# Substitutions at the interface between a nanobody and a YlbF family regulator

The target was a YlbF family regulator from Bacillota, possibly a single domain of that protein. The site was a largely helical surface in which aliphatic side chains and tyrosines lay among charged and polar groups. The binder was a 122-residue nanobody (VHH), numbered here sequentially rather than by an antibody scheme.

Target sequence: MDNVIEKTKNLIEVFEESDLIKNLDHYKKIVLDNQELLELINKYNTSNDDYEKVSLKVKINSYEEYKEYMKYYNELFYYVMDINKRFKKYTDVRGCHK

Starting nanobody: QVQLVESGGGSVQPGGSLRLSCVVSGYTSSIFGMGWFRQVPGKGLEWVSGIEIIFGNTYYADSVKGRFTISQDNAKNTVYLQMNSLKPEDTAMYYCAALAIGVSGSSLIYYWGKGTQVTVSS

Modelled complex:
């Protein structure tokens, strides 16, 4: 039963020189260096008010570095979660996200 | 070295609920995503849910949307999967996984837990 997990580990090493991983790492560092954005994230994550959370999310979404980081995260997500693409396509019939 | 330990599996009747936990030890700041996979005997590994841990964005497979909720408690280095309205087809071994960027900044590392069994039967 561990064969699929071991193959997934091996697939990850294939991405070692990928521009996708480099770009994700680059924007991850820019995001973590922006204290104003991190404060907004902390407020969002600790809020109990649904209206406040919506407002904070809109403001977080205005940061270019957040959008770039999430773009590369989502692209990497599709590649490393390829096992689930067939299930999403099979159950959703649409299959495409963007 | 990062290690993941799942807990919270068990047997429940259809319509029941379970909460899975995944405790991360041997922390590395290079972890940027965590999630849950499941495996049904005779089938391949199926992605269930994920969380991007810097911003807290959550993701779900269509088959679990509206029933399962992924969340995190960074103070405890723990990711949770709240599973409500469980169905017999949710029966599987559930694995926690973490994604990290390698030291070079150009490689990806997966960490896996050993799994916790979830059984939904009447």

All structures and binding outcomes were computed, and no affinity measurement supports them. Each variant was compared with the parent sequence, meaning the best design up to that point.

At the start, binder Phe32 in CDR1 lay against target Leu24, Lys28, Tyr73 and Leu76. In CDR2, Phe55 sat among target Val31, Leu37, Ile41, Ile60, Tyr66 and Tyr69. CDR3 reached target residues including Ile12, Glu16, Lys22 and Val80.

## CDR3 and the adjoining CDR2 surface

When L99V was introduced, predicted binding held steady. Binder Leu99 in CDR3 had only grazed target Val80, and the shorter valine made no lasting contact. Elsewhere, gains such as binder Tyr59 against target Phe77 came with the loss of binder Ile54 against target Leu32. The parent sequence was retained.

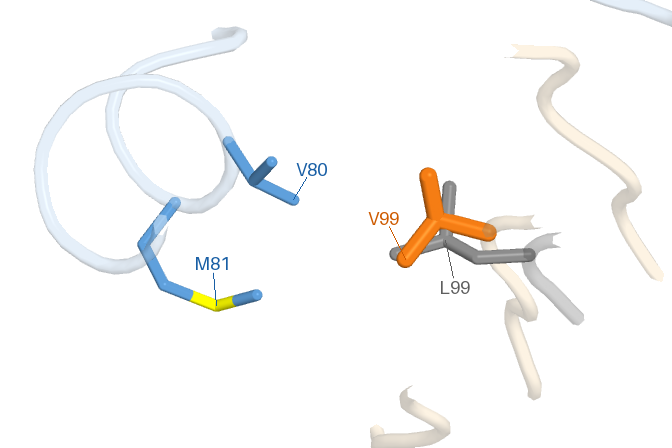
L99V near target Val80 and Met81, with the old side chain in gray, the new one in orange and target residues in blue. The close-ups each come from a single predicted structure, whose polar contacts are dashed; only those that persist from model to model count as bonds in the text.

The model suggested that S107N left affinity about where it was. Binder Ser107 had rested against target Glu16, whereas asparagine only brushed Ile21. The Glu16 contact therefore appeared to contribute little, and the substitution was not kept.

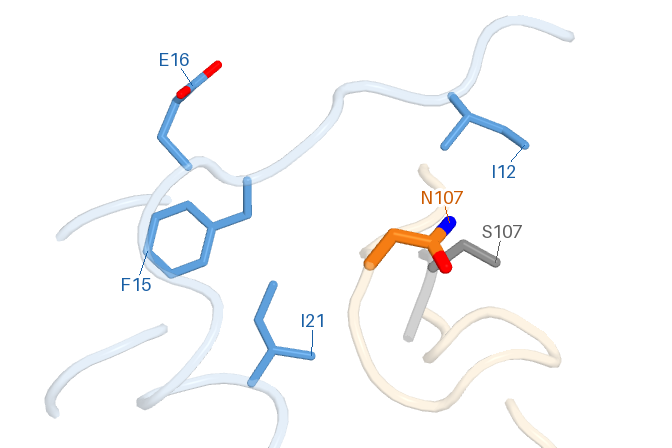
S107N with target Ile12, Phe15, Glu16 and Ile21.

Relative to the parent sequence, I51M+L108F+Y110L greatly weakened the predicted association. Binder Ile51 had lain at the edge of target Tyr73, Leu108 against Leu76, and Tyr110 against Thr8, Ile12 and Val80. The variant could not be placed reliably, so its contacts were unknown. Crowding by the larger phenylalanine was one possibility, but no substitution could be singled out, and all were discarded.

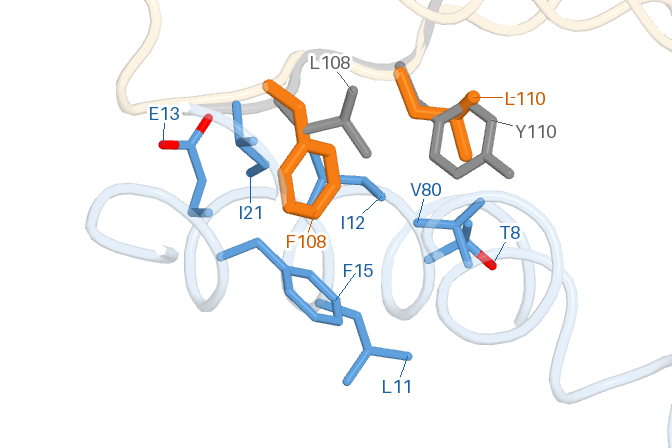
L108F and Y110L laid onto the earlier design's pose, near target Ile12, Phe15, Ile21 and Val80.

With I54V+S106T+Y110M, the nanobody was predicted to be neither a tighter nor a weaker binder. Val54 in CDR2 kept target Lys28 and Tyr69 but no longer reached Leu32. Thr106 stayed against target Lys22, while a backbone-to-backbone hydrogen bond with Glu17 replaced the bond to Glu16. Met110 retained only target Ile12. The lost packing may have been dispensable or offset by other changes, and the parent sequence stood.

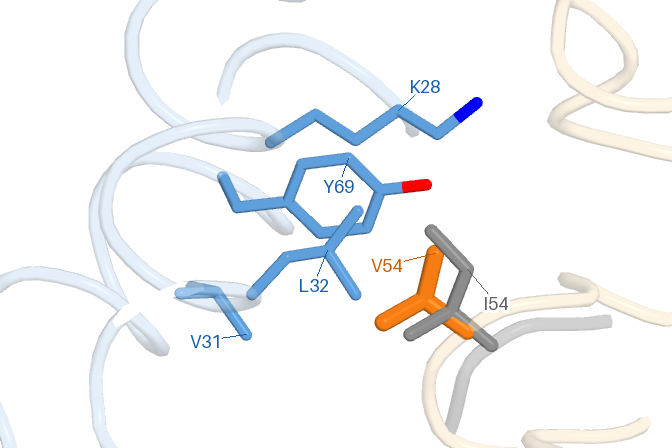
I54V with target Lys28, Val31, Leu32 and Tyr69.

Under L99R+S107G+L108I, computed affinity went down. The original CDR3 residues had been near target Val80, Glu16 and Leu76, respectively, and the variant yielded no dependable binding arrangement. A charge beside a nonpolar surface, a more flexible backbone or a branch close to the main chain could each have contributed. The set was dropped.

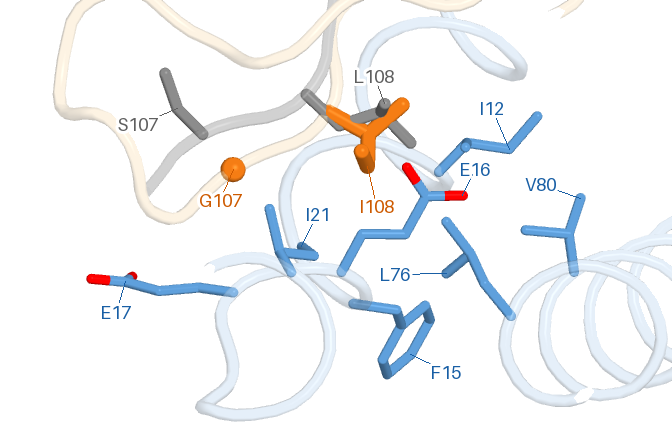
L108I and S107G with target Phe15, Glu16, Ile21, Leu76 and Val80.

## The helical face and the three binding loops

When F32I was introduced, predicted binding improved. The isoleucine in CDR1 kept the phenylalanine's contacts with target Leu24, Lys28 and Tyr73 and gave up Leu76. A contact count would not explain the gain, but a smaller hydrophobic side chain may have fitted this part of the helical face with less strain. This variant became the parent sequence.

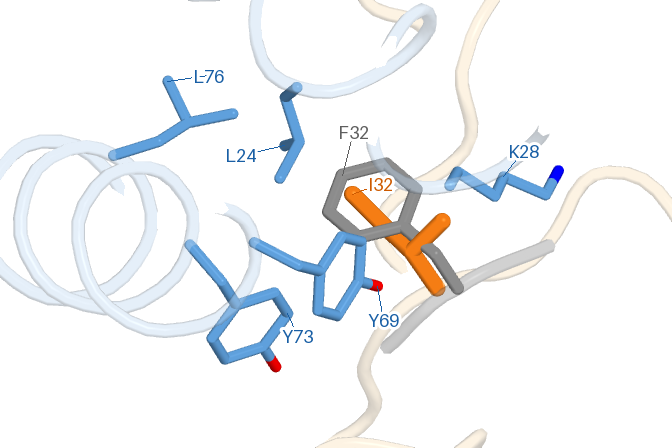
F32I with target Leu24, Lys28, Tyr73 and Leu76.

The model suggested that G56S+I109V+Y110L left affinity higher than before. Binder Gly56 in CDR2 had made no stable contact, whereas serine formed a hydrogen bond with target Asn45. Position 109 stayed clear of the target, and Leu110 only skimmed Val80, against which the tyrosine had rested. Binder Leu108 gained target Ile21, and binder Glu52 lost its hydrogen bond to target Tyr69.

The serine bond was a plausible source of the gain, although its effect was not isolated. Y110L had also been part of an unfavorable variant, so it was evidently tolerable with different companions. All three substitutions were carried forward.

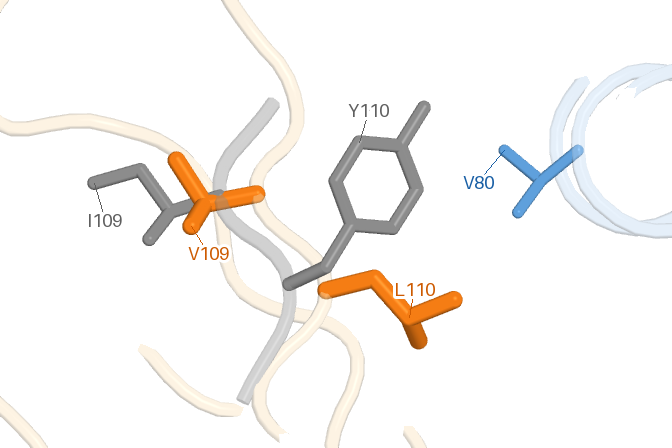
Y110L and I109V near target Val80, with the old binder laid onto the new pose.

Relative to the new parent sequence, I32R+F55I+Y59M sharply weakened the modelled association, and no trustworthy complex emerged. Binder Ile32 had occupied a largely nonpolar patch beside target Lys28, where arginine would bring a like charge. Phe55 had filled the target's hydrophobic cluster around Ile41, Ile60 and Tyr66, which isoleucine would probably fill less well. Methionine lacked the hydroxyl of Tyr59, which had been hydrogen-bonded to target Asn74. Any of these could have mattered, and none was kept.

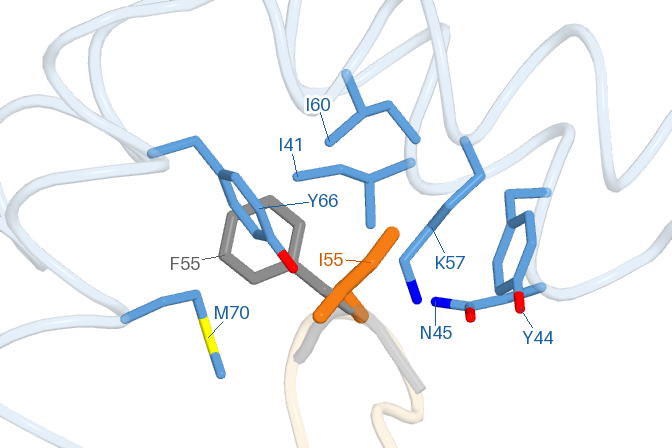
F55I with target Ile41, Tyr44, Lys57, Ile60 and Tyr66.

Once G33M+I101K+S106E was introduced, the nanobody became a much weaker binder in the prediction. Binder Gly33 had scarcely reached target Tyr73, while methionine pressed against Tyr73, Leu76 and Phe77. Lys101 exchanged isoleucine's packing against target Leu24 and Asp25 for a salt bridge with Asp25. Glu106 left target Lys22 and lay close to the like-charged Glu17.

Binder Ile32 also lost target Lys28, and Phe55 lost Leu37, although some contacts were gained elsewhere. Charge repulsion or displacement by the methionine may have outweighed the new interactions. The variant was rejected.

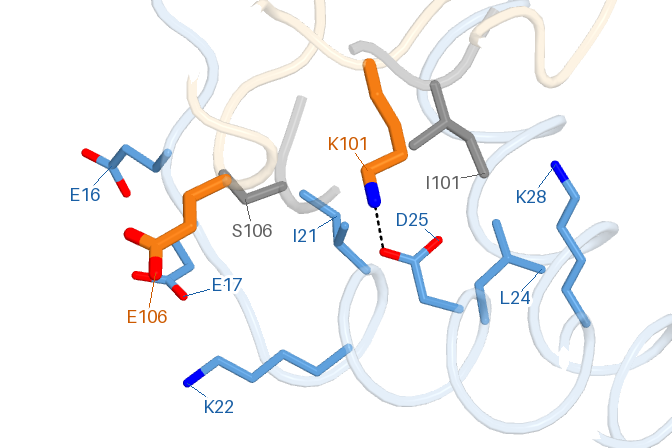
S106E and I101K with target Glu17, Lys22, Leu24 and Asp25.

## CDR3 along target Val14 to Asp25

Under S107N, now tested in the updated parent sequence, predicted affinity held steady. Binder Ser107 had made only glancing contact with target Glu16 and Ile21, and asparagine settled against Val14. As before, changing this residue's partner brought no benefit, and serine was retained.

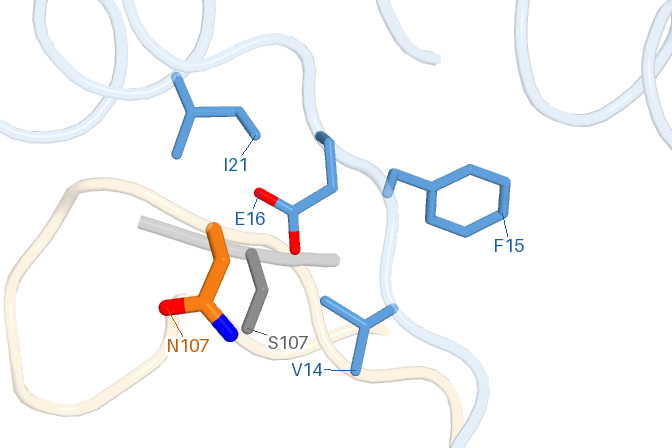
S107N with target Val14, Phe15, Glu16 and Ile21.

When I101M was introduced, modelled binding was essentially unchanged. Methionine covered target Leu24 and Asp25 as isoleucine had, suggesting that either nonpolar side chain suited the position. Binder Ser29 lost its backbone hydrogen bond to target Lys28, and Ser106 lost contact with target Lys22, without evident cost. The substitution was not adopted.

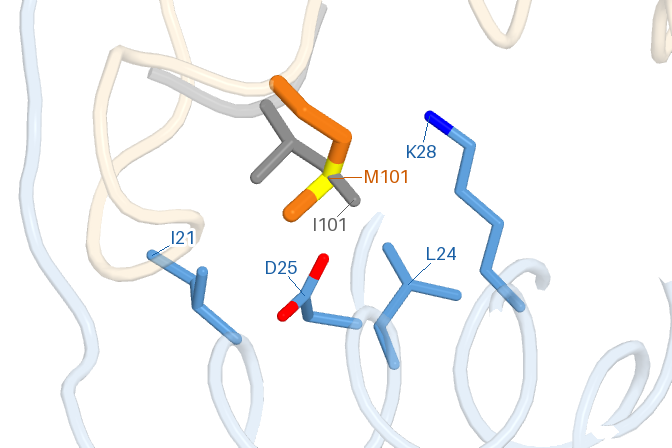
I101M with target Ile21, Leu24, Asp25 and Lys28.

The model suggested that S106T left affinity much as it had been. Both serine and threonine lay against target Lys22, and the added methyl group found no new partner. The parent sequence was unchanged.

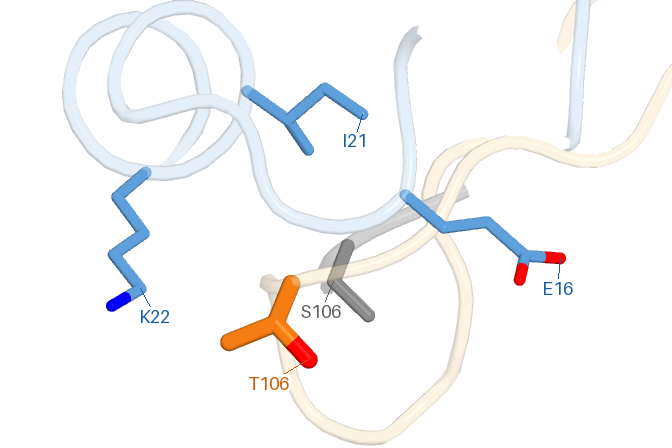
S106T with target Glu16, Ile21 and Lys22.

Relative to the parent sequence, S107A did not appreciably alter the predicted association. Light contacts with target Glu16 and Ile21 gave way to equally light ones with Val14, Phe15 and Ile21, and binder Tyr59 gained target Tyr73. The serine hydroxyl thus seemed unnecessary, but removing it offered no advantage, so alanine was not kept.

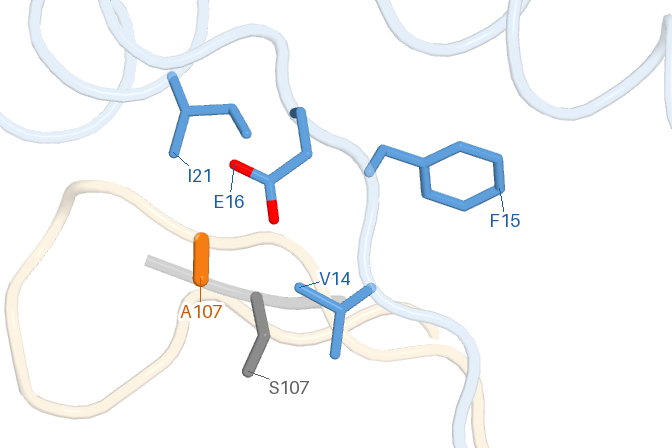
S107A with target Val14, Phe15, Glu16 and Ile21.

Once L108A was introduced, the nanobody became a tighter binder in the model. Leucine had lain against target Ile21 and Leu76. Alanine kept Ile21, met Phe15 and formed a backbone-to-backbone hydrogen bond with Phe15. Binder Leu99 took up the contact with target Leu76, and binder Glu52 regained its hydrogen bond to target Tyr69.

The small side chain probably let CDR3 approach closely enough to pair with the target's short strand at Glu13 to Phe15. This reading was consistent with the unfavorable variants containing Phe108 or Ile108, although both carried other substitutions. L108A joined the parent sequence.

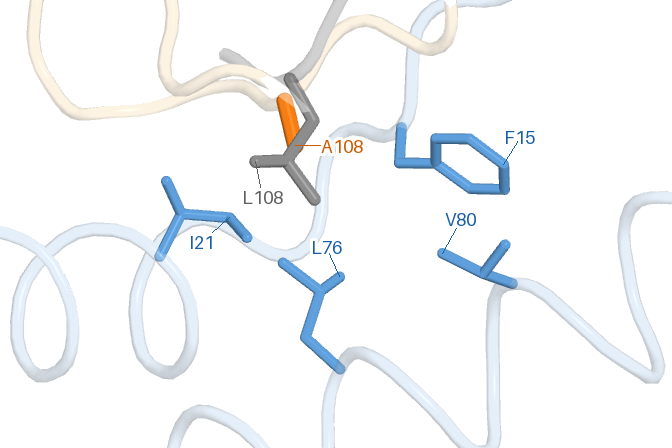
L108A with target Phe15, Ile21, Leu76 and Val80.

## Positions near target Tyr73 and Lys22

Under I51V, computed affinity held steady. Isoleucine and valine at this CDR2 position were both only marginally in contact with target Tyr73, which suggested a minor role in the interface. Binder Ala108 lost its packing against target Phe15, and the parent sequence was retained.

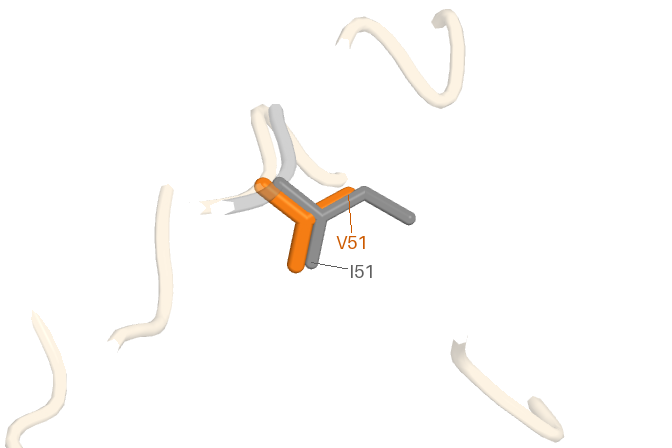
I51V, with no target residue close enough to be drawn.

When G33P was introduced, predicted binding declined steeply. Binder Gly33 had been just within reach of target Tyr73, and the proline variant could not be positioned with confidence. Proline restricts the backbone and removes its amide hydrogen, which may have distorted CDR1 beside Ile32. Together with the earlier methionine variant, this suggested a need for glycine's small size or flexibility. Glycine was kept.

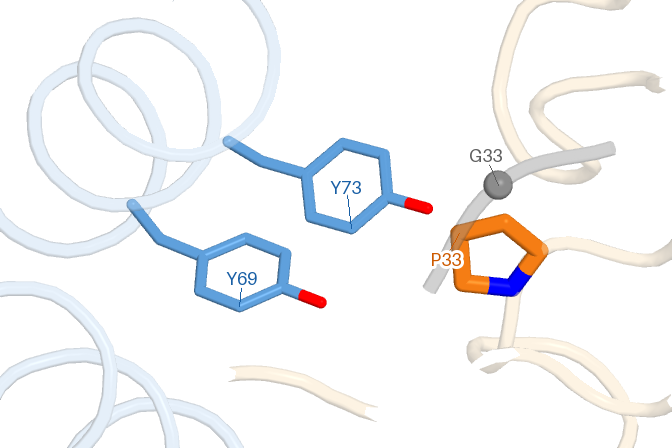
G33P with target Tyr69 and Tyr73.

The model suggested that S106L left affinity about the same. Leucine lay against target Lys22 just as serine had, while binder Leu110 lost its packing against target Glu13. Position 106 thus appeared to accept uncharged side chains of different sizes, and the substitution was not carried forward.

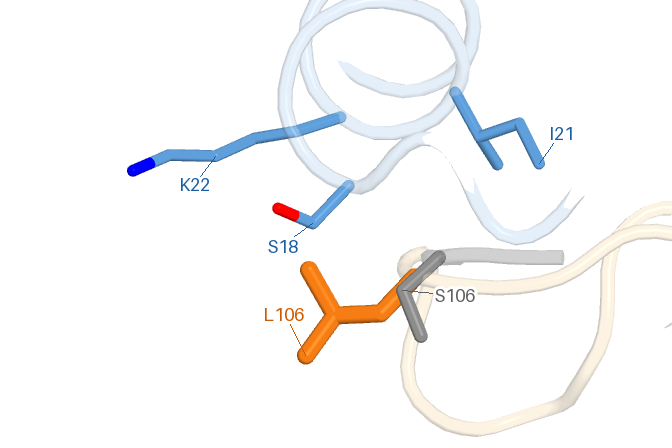
S106L with target Ser18, Ile21 and Lys22.

## The complex as a whole

The best design carried F32I+G56S+L108A+I109V+Y110L. It was predicted to bind far better than the starting nanobody, with moderate confidence in the modelled interface.

Final nanobody: QVQLVESGGGSVQPGGSLRLSCVVSGYTSSIIGMGWFRQVPGKGLEWVSGIEIIFSNTYYADSVKGRFTISQDNAKNTVYLQMNSLKPEDTAMYYCAALAIGVSGSSAVLYWGKGTQVTVSS

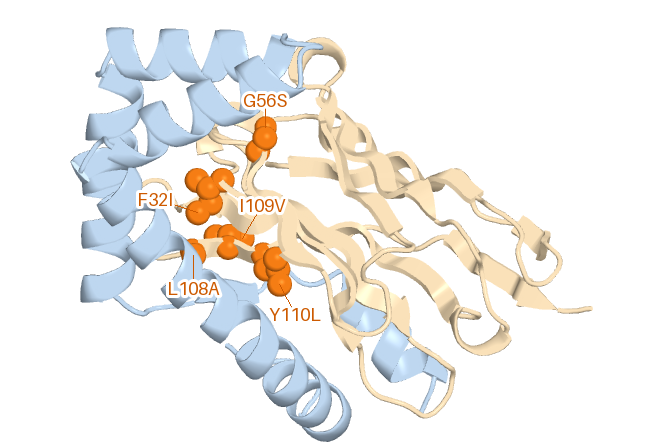
The final complex, with the target in pale blue, the binder in pale orange and side chains that differ from the start as orange spheres.

## What the predictions favored at this site

On the helical face, the predictions favored isoleucine over phenylalanine at binder position 32, against target Leu24, Lys28 and Tyr73, with glycine beside it at 33. Binder Phe55 remained in the target's hydrophobic cluster, and framework Trp47 lay against target Phe77 and Met81. Polar CDR2 side chains supplied hydrogen bonds to the target: Glu52 to Tyr69, Ser56 to Asn45, Asn57 to Lys57 and Tyr66, and Tyr59 to Asn74. None of these supporting residues was substituted alone, so their individual importance remained uncertain.

In CDR3, the predictions favored a small residue at 108, with the backbones of binder Ala108 and Leu110 bonded to target Phe15 and Glu13. Nonpolar side chains suited position 99, near target Leu76 and Val80, and position 101, near Leu24 and Asp25. Positions 51, 106 and 107 tolerated the uncharged replacements tested singly but gained nothing from them.

The clearest substitution to avoid was proline at 33. Charges at 32, 99, 101 or 106, methionine at 33, larger or branched replacements at 108, and loss of the aromatic rings at 55 and 59 also appeared in poorly predicted variants, though only in combinations.